Editing a minibinder against ferredoxin

The starting design is a helical minibinder of 75 residues, modelled against ferredoxin, a small iron-sulfur protein that carries electrons. All structures and binding outcomes here are computational predictions, and none has been measured.

Target sequence: MGKYKLEHDRPNCIGCGACAAVCPEFWEMVEDGKSDIKGAPTRSDHWQEAEFDEKDFEGNKEAADACPVNVIHITNKETGEKVI

Starting design: RIENAKLILNWVRDLVREIRSGHGSKKMRRIVILIIKINLRFIKKAAKSKKYSKEDKRLLRKFIREFKELLRELQ

In silico complex, binder last:
């Protein structure tokens, strides 16, 4: 179980490519022009969800910060704190 | 999507302006170059697709030229 929850509000993604540019280990651009969290299951609301550990925090935080429409969210699962 | 491509283009213009005015890091410059290249790949593919009208393809080719100009400004 990862320390952090990573969420992608994919319906509102505009396909800018910033997340894939900064964090290619987790993020990829796909054929519909939007990004995916690699291997992440899609929820019924069409958001994607994954988990990651502390070693991947900087990369995913940078991806979230780079998103011009702010559709990438990170929660600390230990504290419940919404990081972004 | 042609609307999203225009939004992304305008956003990238703002980033390039920031970099050229000295407000961007070397890392930011490299990231913006990658963003431009990613968008060029998708827009070039769309401009060749038969799913788009002639008018839409003309707009997509205009966006290709504009992204290429922004790329030159960073290189």
């Amino acid at each position: 179980m990862g320390k952090y929850k990573l969420e992608h509000d994919r319906p509102n993604c505009i396909g800018c490519g910033a997340c894939a540019a900064v964090c290619p280990e987790f993020w990829e651009m796909v054929e519909d022009g939007k990004s995916d969290i690699k291997g992440a299951p899609t929820r019924s609301d069409h958001w994607q969800e994954a988990e990651f550990d502390e070693k991947d925090f900087e990369g995913n935080k940078e991806a979230a910060d780079a998103c011009p429409v702010n559709v990438i969210h990170i929660t600390n699962k230990e504290t419940g704190e919404k990081v972004i | 999507r042609i609307e999203n491509a225009k939004l992304i283009l305008n956003w990238v213009r703002d980033l390039v302006r920031e970099i050229r005015s000295g407000h961007g890091s070397k890392k930011m410059r490299r990231i913006v170059i990658l963003i431009i290249k990613i968008n060029l790949r998708f827009i070039k593919k769309a401009a060749k697709s038969k799913k788009y009208s002639k008018e839409d393809k003309r707009l997509l080719r205009k966006f290709i030229r504009e992204f290429k100009e922004l790329l030159r400004e960073l290189q």

The binder meets the target with two helices. On helix 1, Asn4 and Ile8 rest against target Ile14, Ile8 also reaches target Cys16, and Trp11 lies against target Cys16 and Pro68. Along helix 2, Ile31, Leu34, Ile35 and Ile38 cover a patch of small target residues: Val22, Ala21, Ala18 and Gly17, respectively. Binder Asn39 forms a hydrogen bond to the backbone of target Cys16, and binder Phe42 leans on target Met29, Val30 and Gly33. Salt bridges flank this stretch, from binder Lys27 to target Glu62 and from binder Lys45 to target Glu31.

Every edit is made to the binder, and each trial is compared with the parent sequence, meaning the best design up to that point.

Trial 1. Ile8Ala underperforms the starting design by a wide margin in silico. The isoleucine on helix 1 sits against target Ile14 and Cys16, and with alanine the binder can no longer be placed reliably on the target. A lone methyl group is probably too small to supply the hydrophobic packing this loop needs.

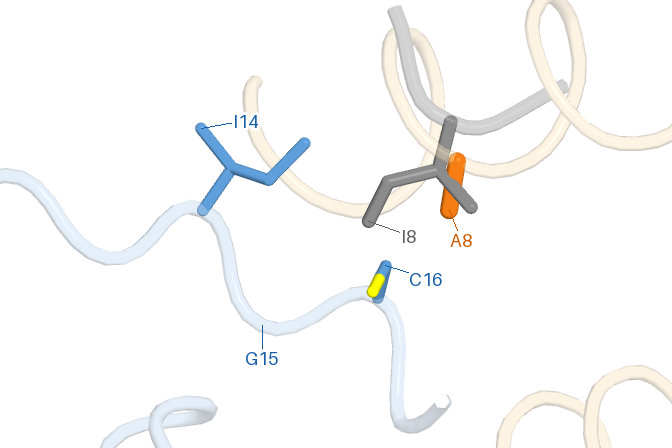
Ile8Ala beside target Ile14, Gly15 and Cys16, with the old side chain in gray, the new one in orange and target residues in blue. Dashes in these pictures mark polar contacts in a single prediction; a bond that most other predictions lack is treated as absent in the text.

Trial 2. With Phe42Gln, the modelled interface improves, and the edit enters the parent sequence. The ring on helix 2 presses against target Met29, Val30 and Gly33, whereas glutamine only grazes them. Less contact is therefore not always a loss: a flexible, polar side chain may suit this edge of the site better than a bulky hydrophobic one.

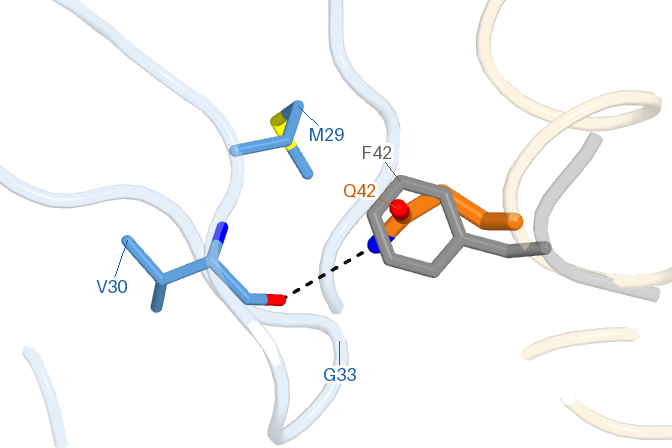
Phe42Gln with target Met29, Val30 and Gly33.

Trial 3. Ile38Phe sends computed binding sharply down. In the parent sequence, this helix 2 isoleucine covers target Gly17, Ala20 and Ala21, while phenylalanine meets Cys16, Gly17 and Met29. Binder Trp11 gains a contact with target Ala18, but the salt bridge from binder Lys45 to target Glu31 is lost. The ring seems to fit this shallow surface poorly, disturbing the interface around it.

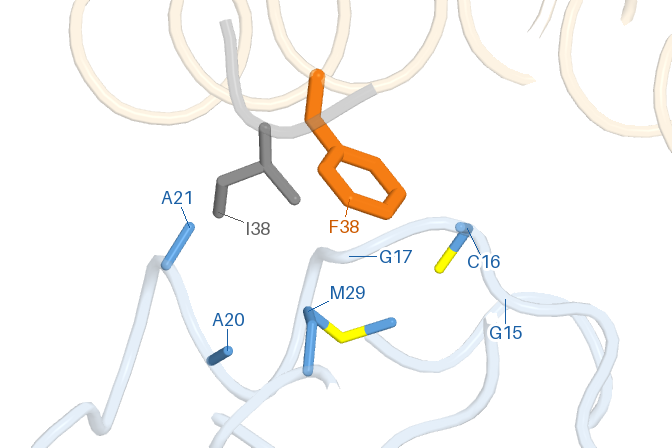
Ile38Phe among target Cys16, Gly17, Ala20, Ala21 and Met29.

Trial 4. Ile35Pro makes the modelled interface deteriorate badly. Proline still touches target Ala18, as isoleucine does, but binder Ile38 loses its contact with target Ala21. Proline lacks the backbone amide hydrogen that a helix relies on, so it may distort helix 2 just where it crosses the target.

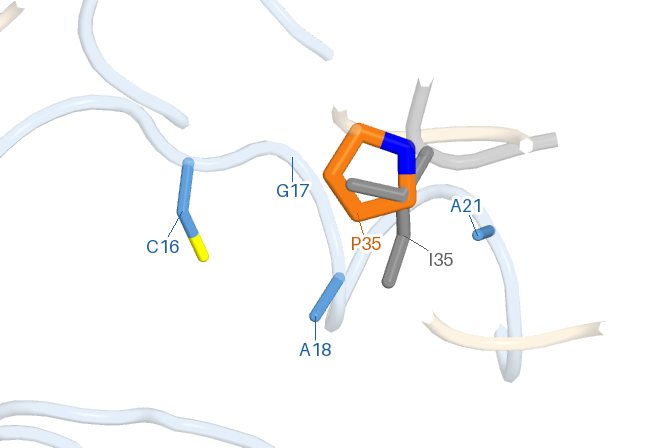
Ile35Pro near target Cys16, Gly17, Ala18 and Ala21.

Trial 5. After Gln42Ile, computed binding drops steeply. Glutamine brushes target Met29, Val30 and Gly33, and isoleucine makes similarly faint contact with Gly15, Met29 and Gly33. The direction fits a preference for a polar residue here, although these contacts do not explain the size of the drop.

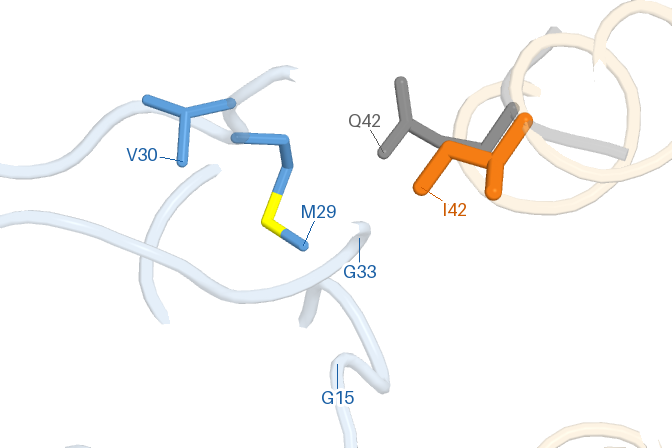
Gln42Ile alongside target Gly15, Met29, Val30 and Gly33.

Trial 6. Lys27Arg outperforms the parent sequence in silico and is carried forward with Phe42Gln. Both side chains form a salt bridge from the start of helix 2 to target Glu62. Arginine reaches a little farther, and its flat guanidinium group pairs well with a carboxylate, which may give the same bridge a better geometry.

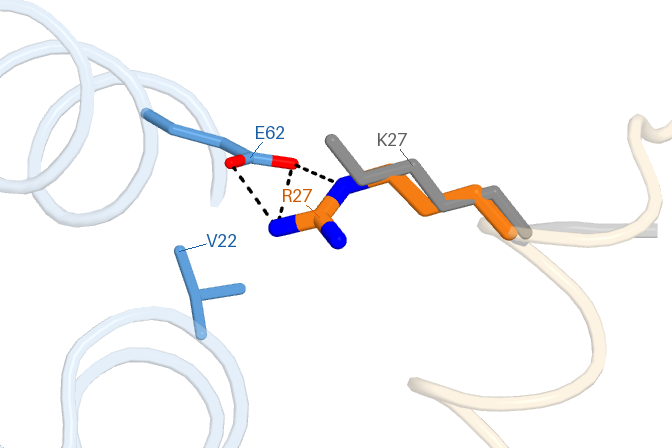
Lys27Arg with target Val22 and Glu62.

Trial 7. Gln42Leu lowers computed binding. Of glutamine's light contacts with target Met29, Val30 and Gly33, leucine keeps only the one with Met29. Phenylalanine, isoleucine and leucine have now all fared worse than glutamine, which suggests that polarity matters more here than any particular hydrophobic shape.

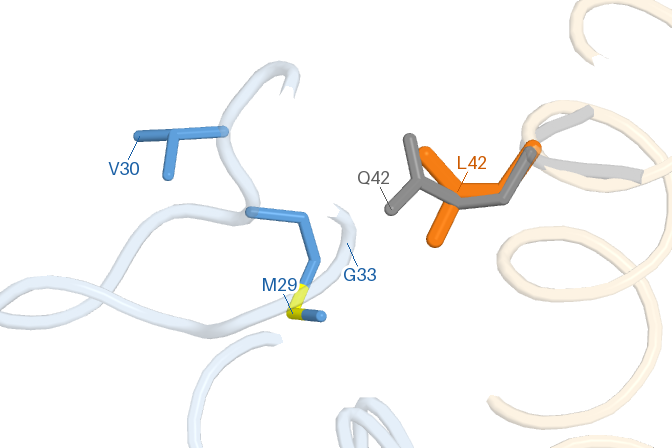
Gln42Leu next to target Met29, Val30 and Gly33.

Trial 8. With Arg27Ala, the modelled interface deteriorates. The salt bridge to target Glu62 disappears, and the short, neutral alanine finds no lasting contact in its place. The charge pair appears to make a real contribution in the model.

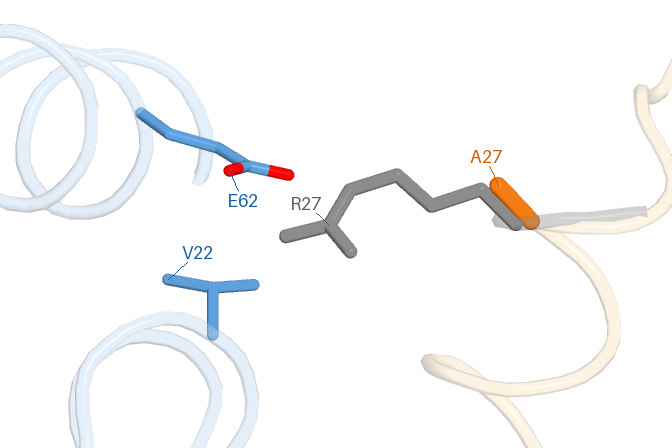
Arg27Ala with target Val22 and Glu62.

Trial 9. Lys54Arg leaves computed binding essentially unchanged, so the parent sequence keeps its lysine. This position lies on helix 3, where neither residue engages the target consistently. The same swap helps at binder position 27, presumably because there it has an acidic partner within reach.

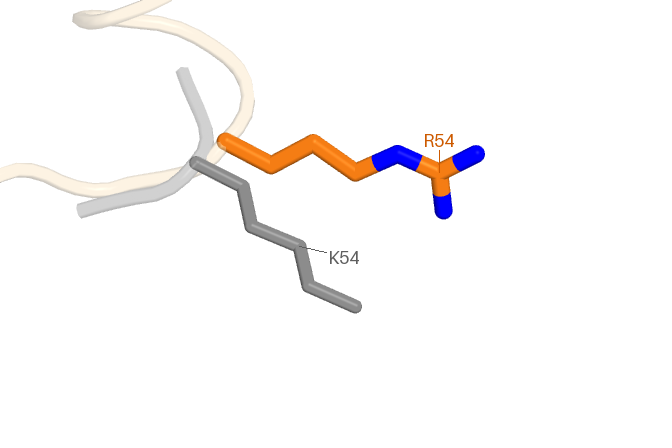
Lys54Arg, with no target residue close enough to be drawn.

Trial 10. Ile38Leu underperforms heavily in silico. Leucine lies against target Gly17 and Ala21, just as isoleucine does in the current parent sequence. Elsewhere, binder Ile8 gains a contact with target Gly15, and binder Gln42 gains a hydrogen bond to the backbone of target Val30, so the contacts do not account for the loss. Taken with Ile38Phe, the result suggests that this spot needs the shape of isoleucine, which branches right next to the backbone.

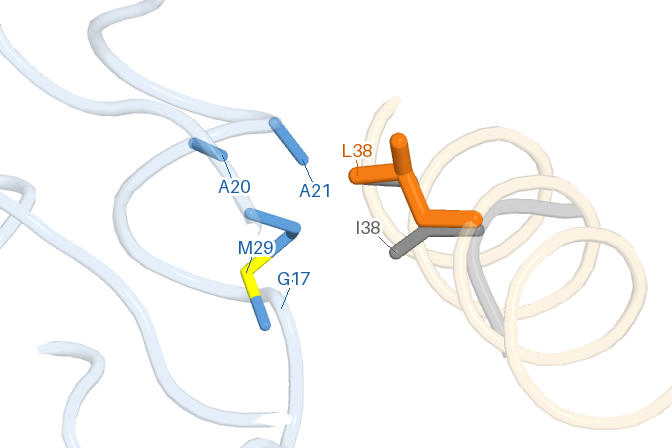
Ile38Leu beside target Gly17, Ala20, Ala21 and Met29.

Trial 11. Asn39Gln performs about as well as the parent sequence in silico and is not kept. Asparagine on helix 2 forms a hydrogen bond to the backbone of target Cys16, and the longer glutamine bonds to the backbone of both Gly15 and Cys16. Either amide seems able to serve this loop, with no evident benefit from the added reach.

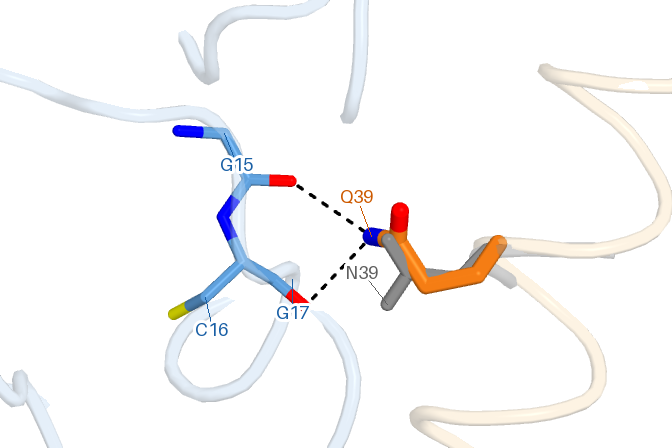
Asn39Gln near target Gly15, Cys16 and Gly17.

Trial 12. Ile8Tyr causes a large fall in computed binding. Isoleucine's packing against target Ile14 and Cys16 gives way to a complex too uncertain for its contacts to be read. Since both a much smaller residue and a larger, more polar one have this effect, the position probably calls for a medium-sized hydrophobic side chain.

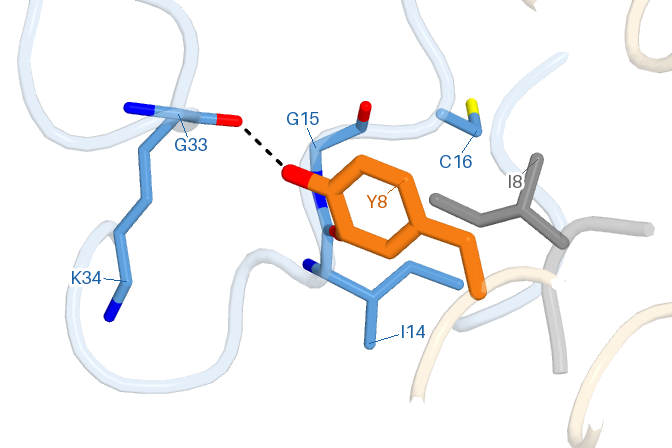
Ile8Tyr with target Ile14, Gly15, Cys16, Gly33 and Lys34.

Trial 13. Under Ile35Met, the modelled interface deteriorates severely. Methionine keeps the contact with target Ala18, while binder Ile8 picks up target Gly15 and binder Gln42 bonds to the backbone of target Val30. Nothing in those contacts explains the decline. Methionine and proline both lack isoleucine's compact, branched shape, which may be what fits against this small alanine.

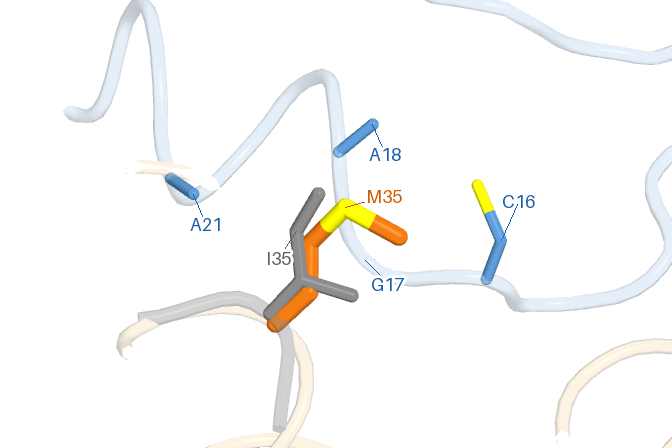
Ile35Met alongside target Cys16, Gly17, Ala18 and Ala21.

Trial 14. With Leu7Trp, computed binding goes up, and the edit joins the parent sequence. Leucine on helix 1 has no stable contact with the target, but tryptophan reaches target Ile14 and Pro68. Its broad indole ring likely extends the hydrophobic patch already formed by binder Ile8 and Trp11.

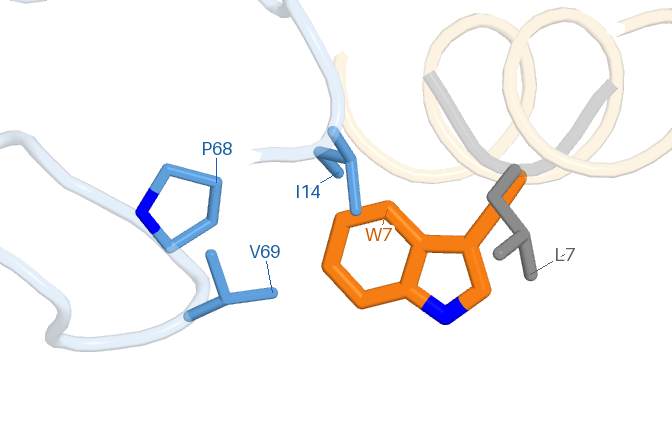
Leu7Trp near target Ile14, Pro68 and Val69.

Trial 15. Lys51Arg makes no appreciable difference to the modelled interface, and lysine stays. The residue sits in a binder loop and holds no persistent contact with the target before or after the edit. With the charge preserved too, there is probably little for the target to sense.

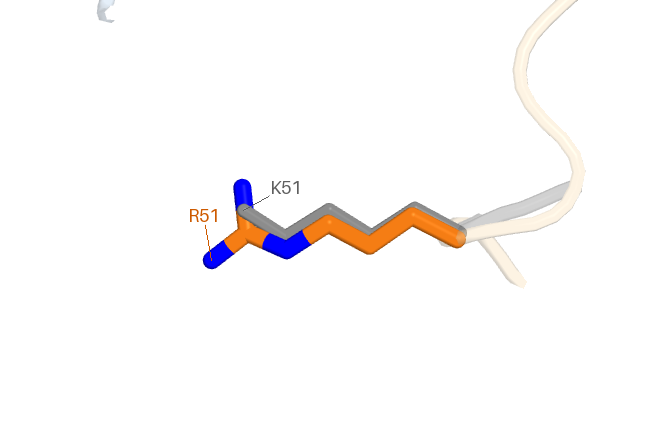
Lys51Arg, with no target residue near enough to show.

Trial 16. Arg27Leu underperforms the parent sequence in silico. Leucine gives up the salt bridge to target Glu62 and settles against nothing else on the target. As alanine also falls short, positive charge looks like the useful property here, and hydrophobic bulk does not replace it.

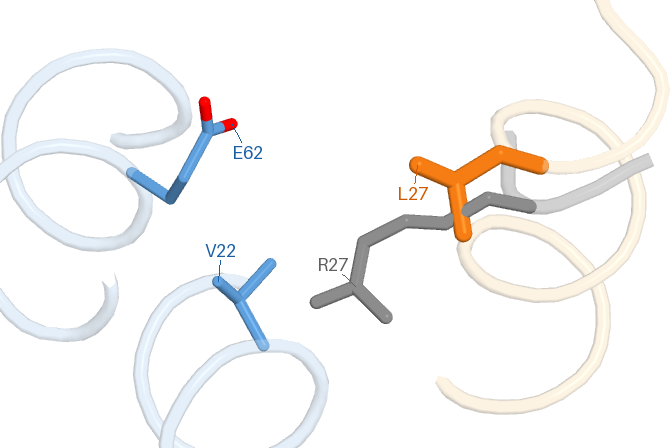
Arg27Leu with target Val22 and Glu62.

The best design overall is Leu7Trp + Lys27Arg + Phe42Gln. It far outperforms the starting design in silico, and its interface is predicted with confidence.

Final design: RIENAKWILNWVRDLVREIRSGHGSKRMRRIVILIIKINLRQIKKAAKSKKYSKEDKRLLRKFIREFKELLRELQ

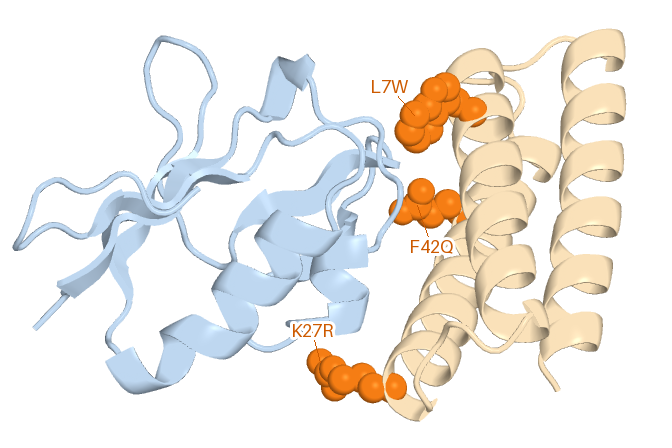
The whole final complex, with the target in pale blue, the binder in pale orange and the side chains from Leu7Trp + Lys27Arg + Phe42Gln as orange spheres.

Against this ferredoxin, the predictions favor a closely fitted hydrophobic center with polar edges. The center depends on isoleucine at binder positions 8, 35 and 38, facing the target's stretch from Ile14 to Ala21. Every replacement tried at these positions is strongly disfavored, even leucine at 38. Beside them, tryptophan is preferred to leucine at binder position 7, where it can span target Ile14 and Pro68. Binder Asn4, Trp11, Ile31 and Leu34 complete the packing, and Lys45 pairs with target Glu31, although no trial tests alternatives to them.

Among the polar positions, the predictions favor a positive charge at binder position 27, preferably arginine, opposite target Glu62, and glutamine at binder position 42. Either asparagine or glutamine can bond to the target backbone from position 39. The things to avoid are reshaping the central isoleucines, putting proline in the middle of helix 2, removing the charge at 27 and placing a hydrophobic residue at 42. Swapping lysine for arginine away from the interface brings no predicted gain.